The target is a sulfurtransferase TusA family protein from Polymorphobacter.

Target sequence: MTGPTLIDARGLRCPWPVLRLARALRDGASVELLSDDPAAAGEVAAFAAGRGLKIIASESAAGSMRFVVGG

Starting minibinder sequence: SNEEDEEEDIEVVKEFFPKELKVLVKIVRRVVKTGEHKEQKKGILRLLRALREQAKKFGLKEALKIVEKLIKFVEAS

Backbone model:
Amino acid sequence: MTGPTLIDARGLRCPWPVLRLARALRDGASVELLSDDPAAAGEVAAFAAGRGLKIIASESAAGSMRFVVGG
Amino acid sequence: SNEEDEEEDIEVVKEFFPKELKVLVKIVRRVVKTGEHKEQKKGILRLLRALREQAKKFGLKEALKIVEKLIKFVEAS
Repeated sequence: MTGPTLIDARGLRCPWPVLRLARALRDGASVELLSDDPAAAGEVAAFAAGRGLKIIASESAAGSMRFVVGG
Repeated sequence: SNEEDEEEDIEVVKEFFPKELKVLVKIVRRVVKTGEHKEQKKGILRLLRALREQAKKFGLKEALKIVEKLIKFVEAS
């Protein structure tokens, strides 16, 4: 019962946060992703849906966004 | 160091299922159409070339057409 893997993708523009997410999912059941690209939410959602995963949590603060993705 | 991470990220594309490749192609198309590729042109081209190879591998004719058009557009911009 390990907590989600943290991936800090702040400073990266799309599509790179999605690729980091995909890479991290190889190693764990869920991933916590940080991004400061406003387009990231829609693209993370599209990728997660394509893989049959859910966005378990999402939060925004101070120009940053946090997503927890898993199933 | 960032270029090494880019290459590792791009390598993940080889593990994508065909429907995931189609999603990624749509994402990259949006990035290019909004002009967001211009500050990351090299990485976007490397990714597009990897997507082209995967689209050929799986016979994804629509995705391949899109990717080839995007490559030409990015190279010209």

All the structures and binding effects described here were predicted by computation, and none was measured.

## Variant 1: E8D+D9N+E15L

Taken as a set, E8D+D9N+E15L was predicted to bind the target less tightly than the starting design. All three mutations hit acidic residues on the binder's first helix that had formed salt bridges: E8 with target R23, D9 with target R20 and R23, and E15 with target R26. In the altered pose, N9 still lay against target W16 and hydrogen-bonded to R20, while D8 and L15 only grazed arginines. Losing so much charge pairing probably hurt, though no single mutation could be blamed. The starting sequence remained the working design.

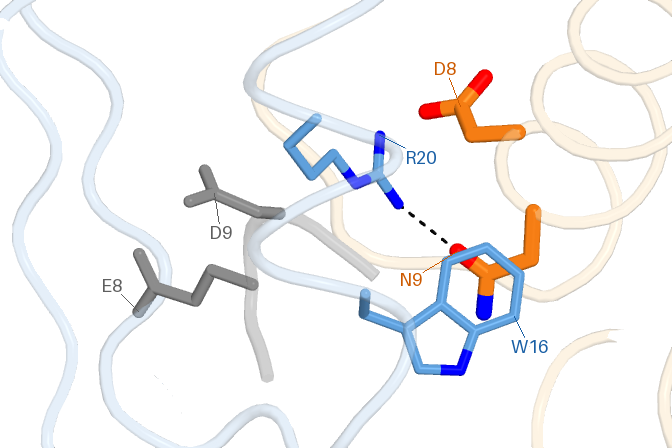
D9N and E8D near target W16 and R20, with the old binder laid onto the new pose (old side chains gray, new ones orange, target residues blue). Each close-up shows one of several predicted models, with close polar atoms joined by dashes; the discussion ignores those that don't recur across predictions.

## Variant 2: I10L+E15F+F16W

So here's the deal with I10L+E15F+F16W: its modelled binding was worse, and it was dropped. Binder L10 touched target W16 just as isoleucine had. In the loop after helix 1, the binder's new tryptophan kept target A22 and F47 and also reached L19. However, binder F15 lost the salt bridge to target R26 without finding another partner, and binder L47 lost target W16. The added aromatic surface apparently did not make up for those losses.

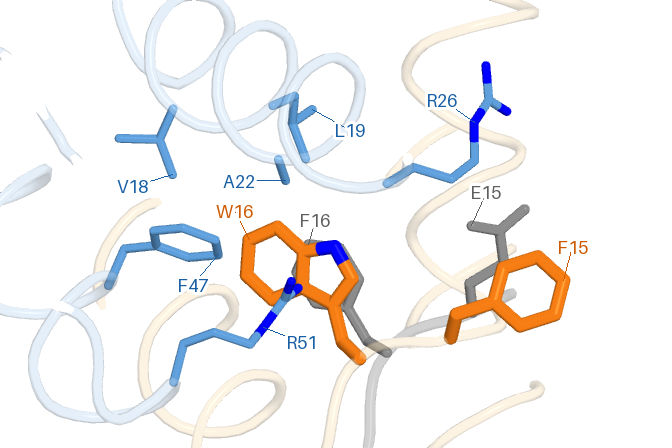
F16W and E15F with target V18, L19, A22, R26, F47 and R51.

## Variant 3: E8K

In this binder, E8K boosted predicted binding. The helix 1 glutamate had both rested against target R23 and formed a salt bridge with it, whereas lysine only rested there. Binder L47 also lost its contact with target W16. The contacts did not explain the gain. One possibility is that a positive charge eased repulsion within the binder's very acidic first helix. The E8K variant became the working design.

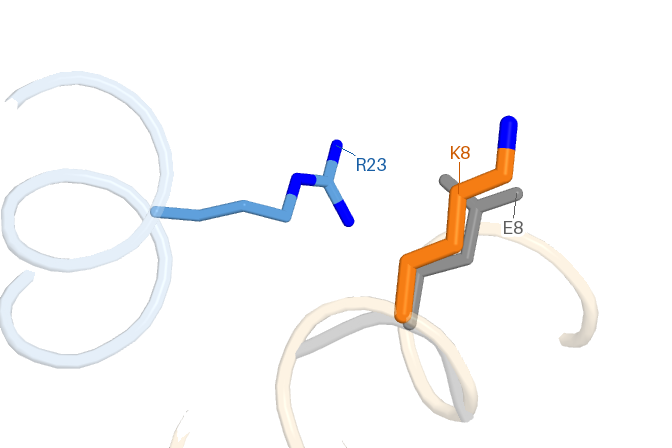
E8K beside target R23.

## Variant 4: D5E+F16M+E20N

Seemingly, the affinity of D5E+F16M+E20N was far lower than the working design's, going by the prediction. Binder E5 kept the salt bridge to target R23, though a backbone hydrogen bond disappeared. Binder M16 gave up the ring's contacts with target A22 and F47, and N20, on helix 2, lost the salt bridge to target R51.

Nearby, binder V12, E15 and V23 each lost a packing contact, while V13 gained one with target L19. This suggested that the patch around the loop had loosened. The mutations were not kept.

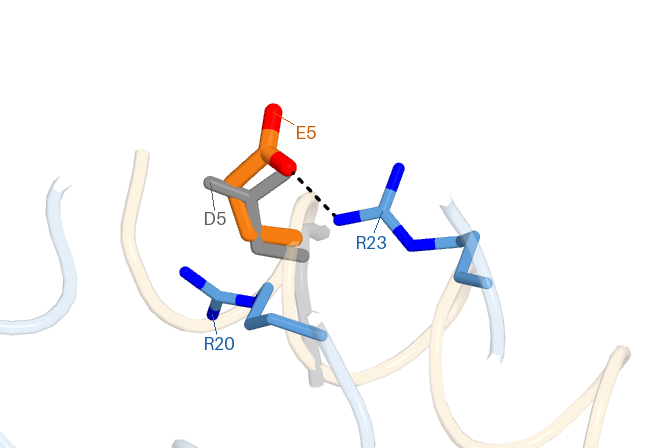
D5E with target R20 and R23.

## Variant 5: E6L+D9W+I27V

Taken together, E6L+D9W+I27V was expected to bind far less tightly, and it was discarded. No reliable pose emerged, so only the old contacts offered clues. Binder E6 had leaned on target W16, D9 had bridged target R20 and R23, and I27 had touched target P15 and E43. Putting a bulky, neutral tryptophan where a small acid had paired with two arginines looked costly, but the mutations were not separated.

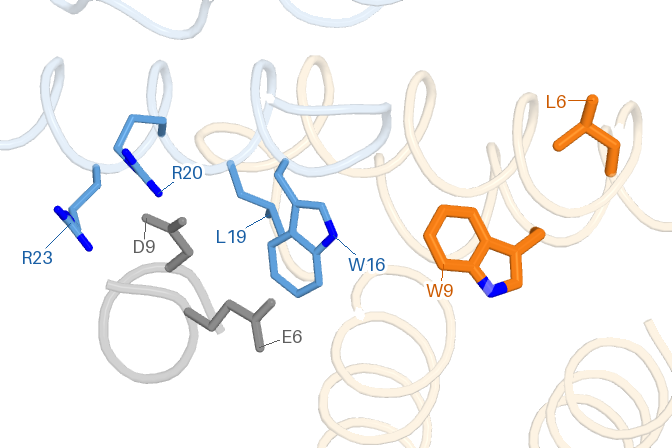
D9W and E6L laid onto the earlier design's pose, with target W16, L19, R20 and R23.

## Variant 6: E20A+V23T+F58H

The deal with E20A+V23T+F58H was that it bound worse in the model, so the working design stood. Binder A20 still touched target R51 but had no charge to pair with it. T23 stayed against target A46, bringing a hydroxyl to a previously nonpolar contact. Binder position 58, on helix 3, had no lasting target contact before or after, so any effect there was presumably indirect.

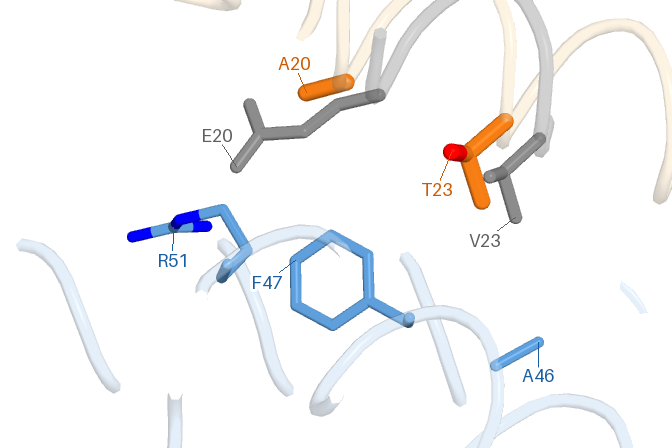
V23T and E20A with target A46, F47 and R51.

## Variant 7: L24F

In this binder, L24F sharply reduced computed binding and was rejected. The helix 2 leucine had sat against target L19. Phenylalanine met target F47 instead, and the binder adopted a different pose. Both side chains are hydrophobic, so shape was the likely problem: a large, rigid ring may not have fitted the space that leucine filled.

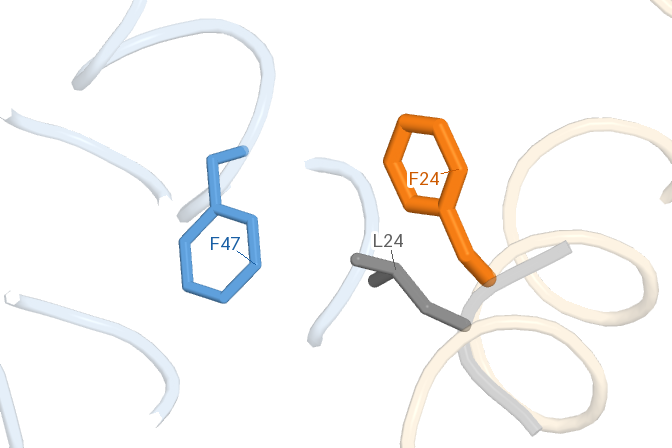
L24F beside target F47, with the old binder laid onto the new pose.

## Variant 8: D9E+E20Q+R30M

The predicted affinity of D9E+E20Q+R30M appeared far lower than that of the working design, which stayed in place. The variant could not be placed on the target with confidence. All three original residues had made salt bridges: D9 to target R20 and R23, E20 to target R51, and R30 to target E43. Two charges were removed and the third was pushed outward by one carbon, plausibly disturbing several anchors at once.

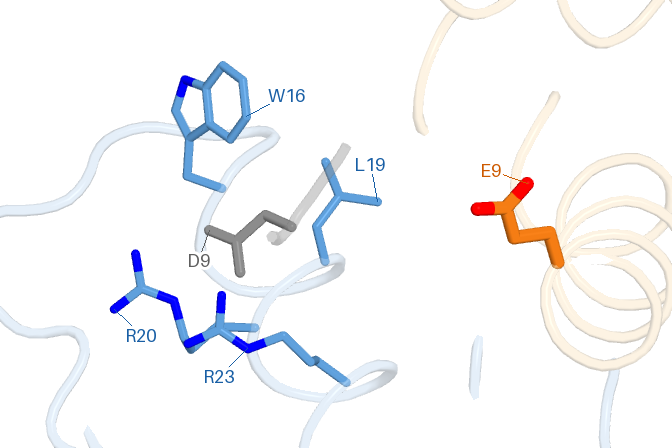
D9E laid onto the earlier design's pose, with target W16, L19, R20 and R23.

## Variant 9: R30H

Taken alone, R30H may well have bound less tightly, according to the prediction, and it was left behind. The helix 2 arginine had formed a salt bridge with target E43, whereas histidine made no consistent contact. Being shorter and mostly uncharged at neutral pH, histidine probably lacked both the reach and the charge for that pairing.

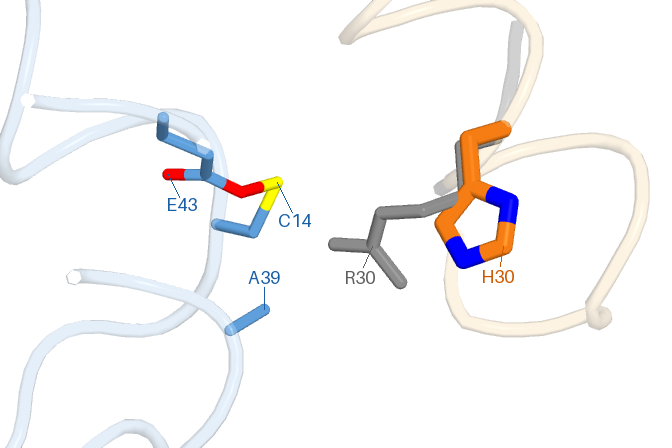
R30H with target C14, A39 and E43.

## Variant 10: F16M+E39A+Q40D

Here's how F16M+E39A+Q40D fared: it was predicted to bind far worse, with no dependable pose. Binder F16 had covered target A22 and F47. In the loop between helices 2 and 3, E39 had paired with target R13, while Q40 had hydrogen-bonded to target W16 and the backbone of C14. With both binder loops changed, the cause could not be narrowed down. Nothing was carried forward.

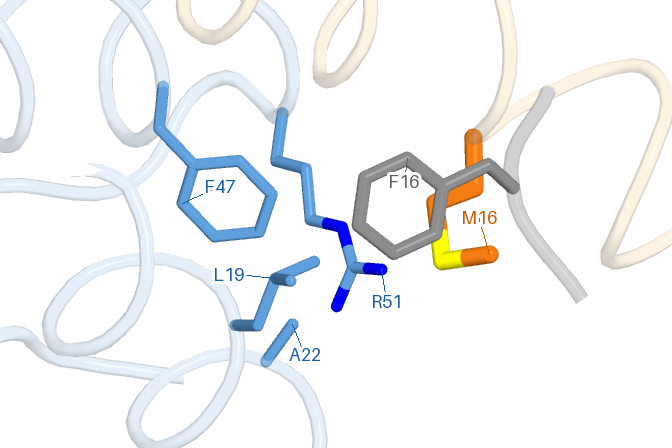
F16M laid onto the earlier design's pose, with target L19, A22, F47 and R51.

## Variant 11: D9E+E20D+V23A

In this binder, D9E+E20D+V23A greatly reduced modelled binding despite preserving every charge. The longer E9 held target R20 but lost W16, L19 and R23. The shorter D20 only brushed target F47 and R51, and A23 no longer reached target A46. Binder D5 also lost its hold on target R20 and R23. Side-chain length seemed to matter along with charge, and the variant was set aside.

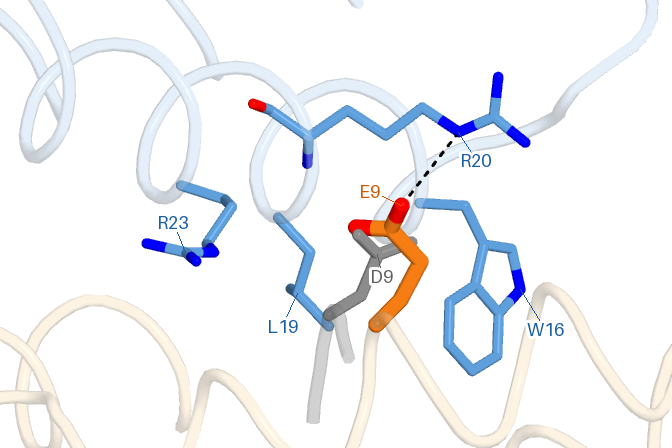
D9E with target W16, L19, R20 and R23.

## Variant 12: L47Q

By all appearances, the computed affinity of L47Q was far below the working design's, and it was not adopted. The leucine had reached from binder helix 3 to target L19, and with glutamine there was no trustworthy pose. A polar amide is costly to bury without hydrogen-bond partners, so it may have disrupted this hydrophobic contact, the binder's own core, or both.

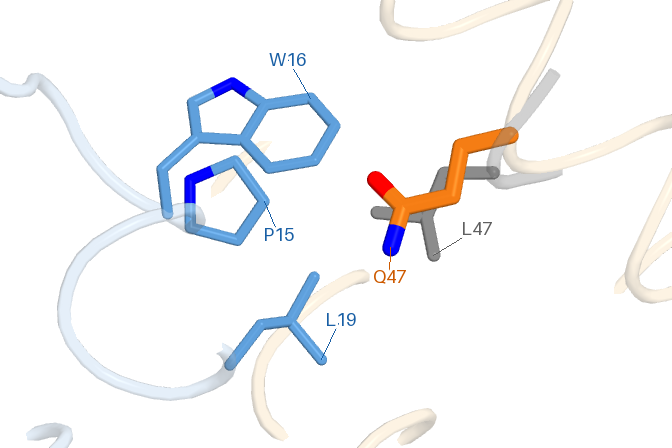
L47Q laid onto the earlier design's pose, with target P15, W16 and L19.

## Variant 13: E20Q

Taken alone, E20Q was predicted to bind far less tightly, and it too was discarded. Glutamine has nearly the shape of glutamate but cannot form its salt bridge with target R51, and no convincing pose was found. Lost charge probably contributed. Still, variant 6 had lost the same bridge through E20A and suffered less, a difference the contacts did not explain.

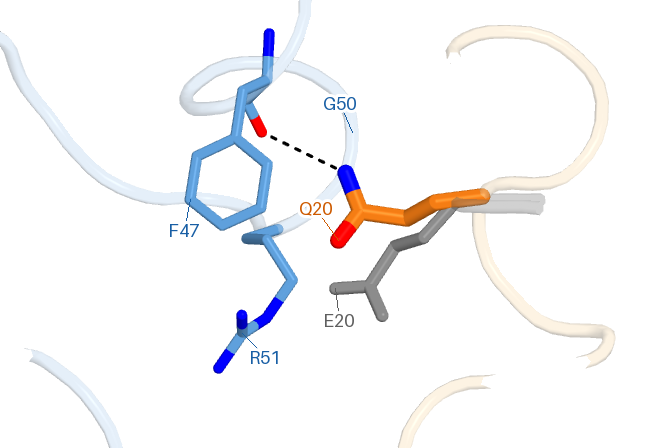
E20Q with target F47, G50 and R51.

## Variant 14: E20A+H37Y+E39D

So here's the deal with E20A+H37Y+E39D: it was expected to bind worse, leaving the working design unchanged. In the binder's second loop, D39 preserved the salt bridge to target R13, and position 37 had no stable target contact either way. Binder A20 again touched target R51 without a salt bridge. That loss, shared with variant 6, was the most visible suspect, although neither variant isolated it.

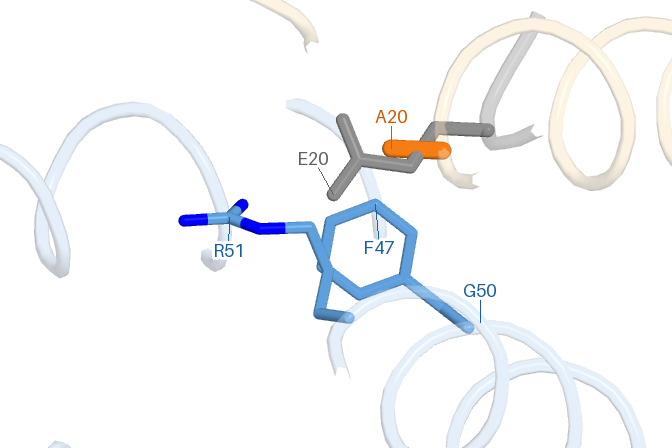
E20A with target F47, G50 and R51.

## Variant 15: L47A

In this binder, L47A cut predicted binding severely, gave no credible pose and was dropped. Alanine is nonpolar and suits a helix, but it was probably too short to replace leucine against target L19. Read alongside L47Q, this suggested that binder position 47 needed both bulk and hydrophobicity.

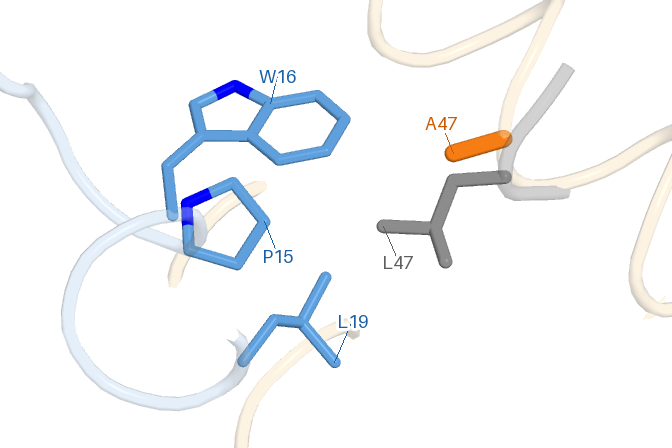
L47A laid onto the earlier design's pose, with target P15, W16 and L19.

## Variant 16: D5E+V23L+Q40N

Seemingly, D5E+V23L+Q40N had a higher modelled affinity than the working design. On helix 2, the larger L23 kept target A46 and extended to F47. Binder E5 retained its salt bridge and backbone hydrogen bond with target R23 but left R20. N40 lost both of glutamine's hydrogen bonds and only skimmed target W16, while binder E39 lost its bridge to target R13.

Elsewhere, binder F16 gained contact with target L19, E20 with target F47, and L47 with target P15. Broader hydrophobic packing may have outweighed the lost polar contacts, but the credit belonged to the set. All three mutations joined E8K in the working design.

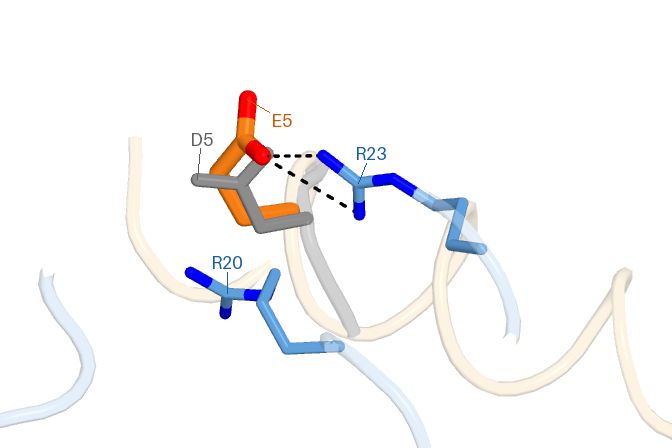
D5E beside target R20 and R23.

## Variant 17: L24F

Taken alone on the updated working design, L24F was again predicted to bind far less tightly and was rejected. Binder L24 had still been nestled against target L19, and this time phenylalanine yielded no reliable pose. A large loss in both backgrounds strengthened the inference that this site could not accommodate the ring.

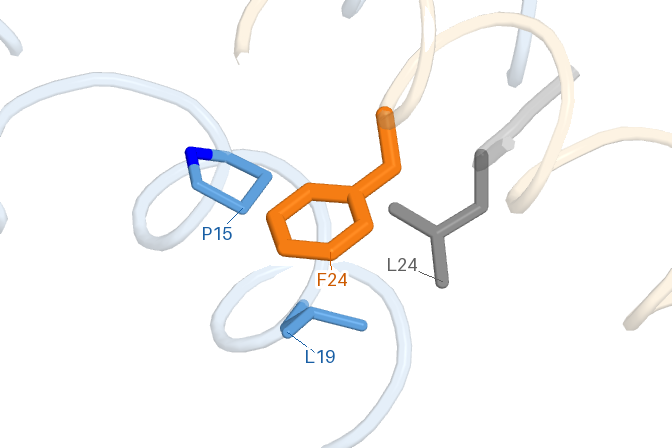
L24F laid onto the earlier design's pose, with target P15 and L19.

## Variant 18: K14R+K26A+I27M

The story with K14R+K26A+I27M was far worse computed binding, so it was not kept. Binder positions 14 and 26 made no persistent target contact before or after. On helix 2, I27 had lain against target P15 and E43, but methionine met target G50 instead. Binder V28 also lost target P15, and E20 lost target F47. The contacts pointed toward position 27, without ruling out the other mutations.

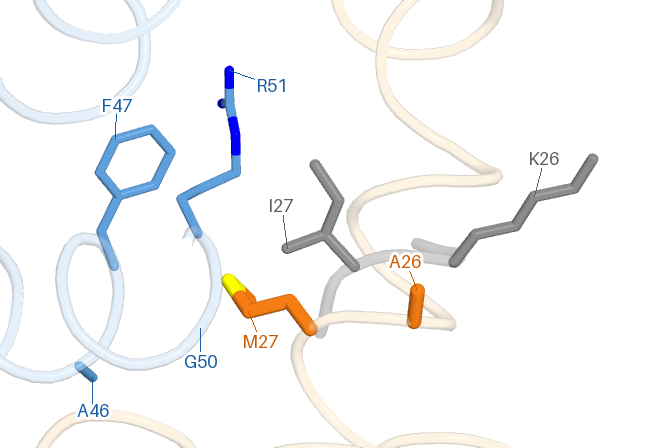
I27M and K26A near target A46, F47, G50 and R51, with the old binder laid onto the new pose.

## Variant 19: I27M

In this binder, I27M by itself greatly reduced predicted binding. Methionine left target P15 and E43 for F47 and G50, and the pose changed. This mutation was therefore enough for a large loss without K14R or K26A. Compact, branched isoleucine probably seated helix 2 in a way that the longer, more flexible methionine could not. The working design kept I27.

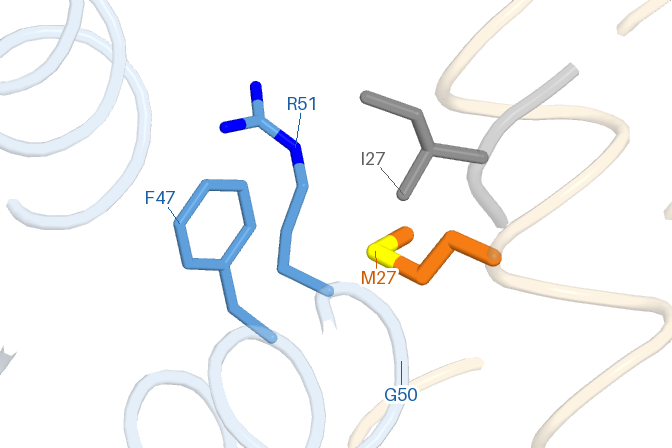
I27M near target F47, G50 and R51, with the old binder laid onto the new pose.

The best design overall was variant 16, carrying D5E+E8K+V23L+Q40N relative to the start. It was predicted to bind far better than the starting design, with a confidently modelled interface.

Final sequence: SNEEEEEKDIEVVKEFFPKELKLLVKIVRRVVKTGEHKENKKGILRLLRALREQAKKFGLKEALKIVEKLIKFVEAS

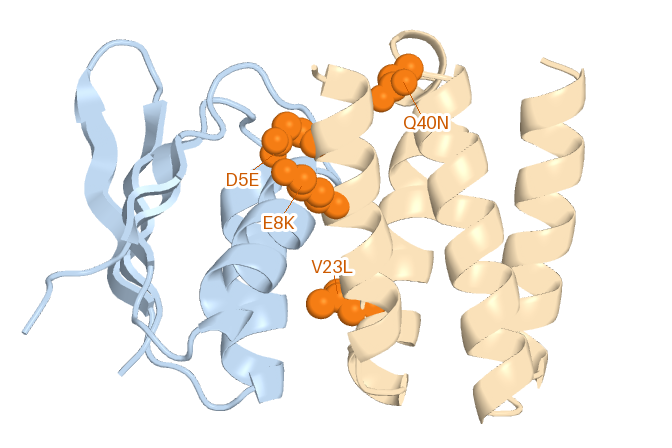
The whole final complex, with the target pale blue, the binder pale orange and the side chains that differ from the start as orange spheres.

Against this target, the predictions favored a closely fitted hydrophobic center. That meant binder F16 against target L19, A22 and F47, leucine at 24 against target L19, isoleucine at 27 against target P15 and E43, and leucine at 47 against target P15 and L19. Leucine at binder position 23, spanning target A46 and F47, was favored as part of a combination.

Around that center, the predictions favored complementary charges with suitable reach: aspartate at binder position 9 for target R20 and R23, glutamate at 20 for target R51, and arginine at 30 for target E43. The best design also paired E5 with target R23 and E15 with target R26, although positions 5, 9 and 15 were only changed in combinations. Some polar contacts were dispensable, since lysine was preferred to a salt-bridging glutamate at 8, and the best design did without the hydrogen bonds of binder Q40.

The single changes to avoid were phenylalanine at 24, methionine at 27, a small or polar residue at 47, glutamine at 20 and, less severely, histidine at 30. Several of these look conservative on paper, so the predictions favored matching each side chain's length and shape to its site as well as its chemistry.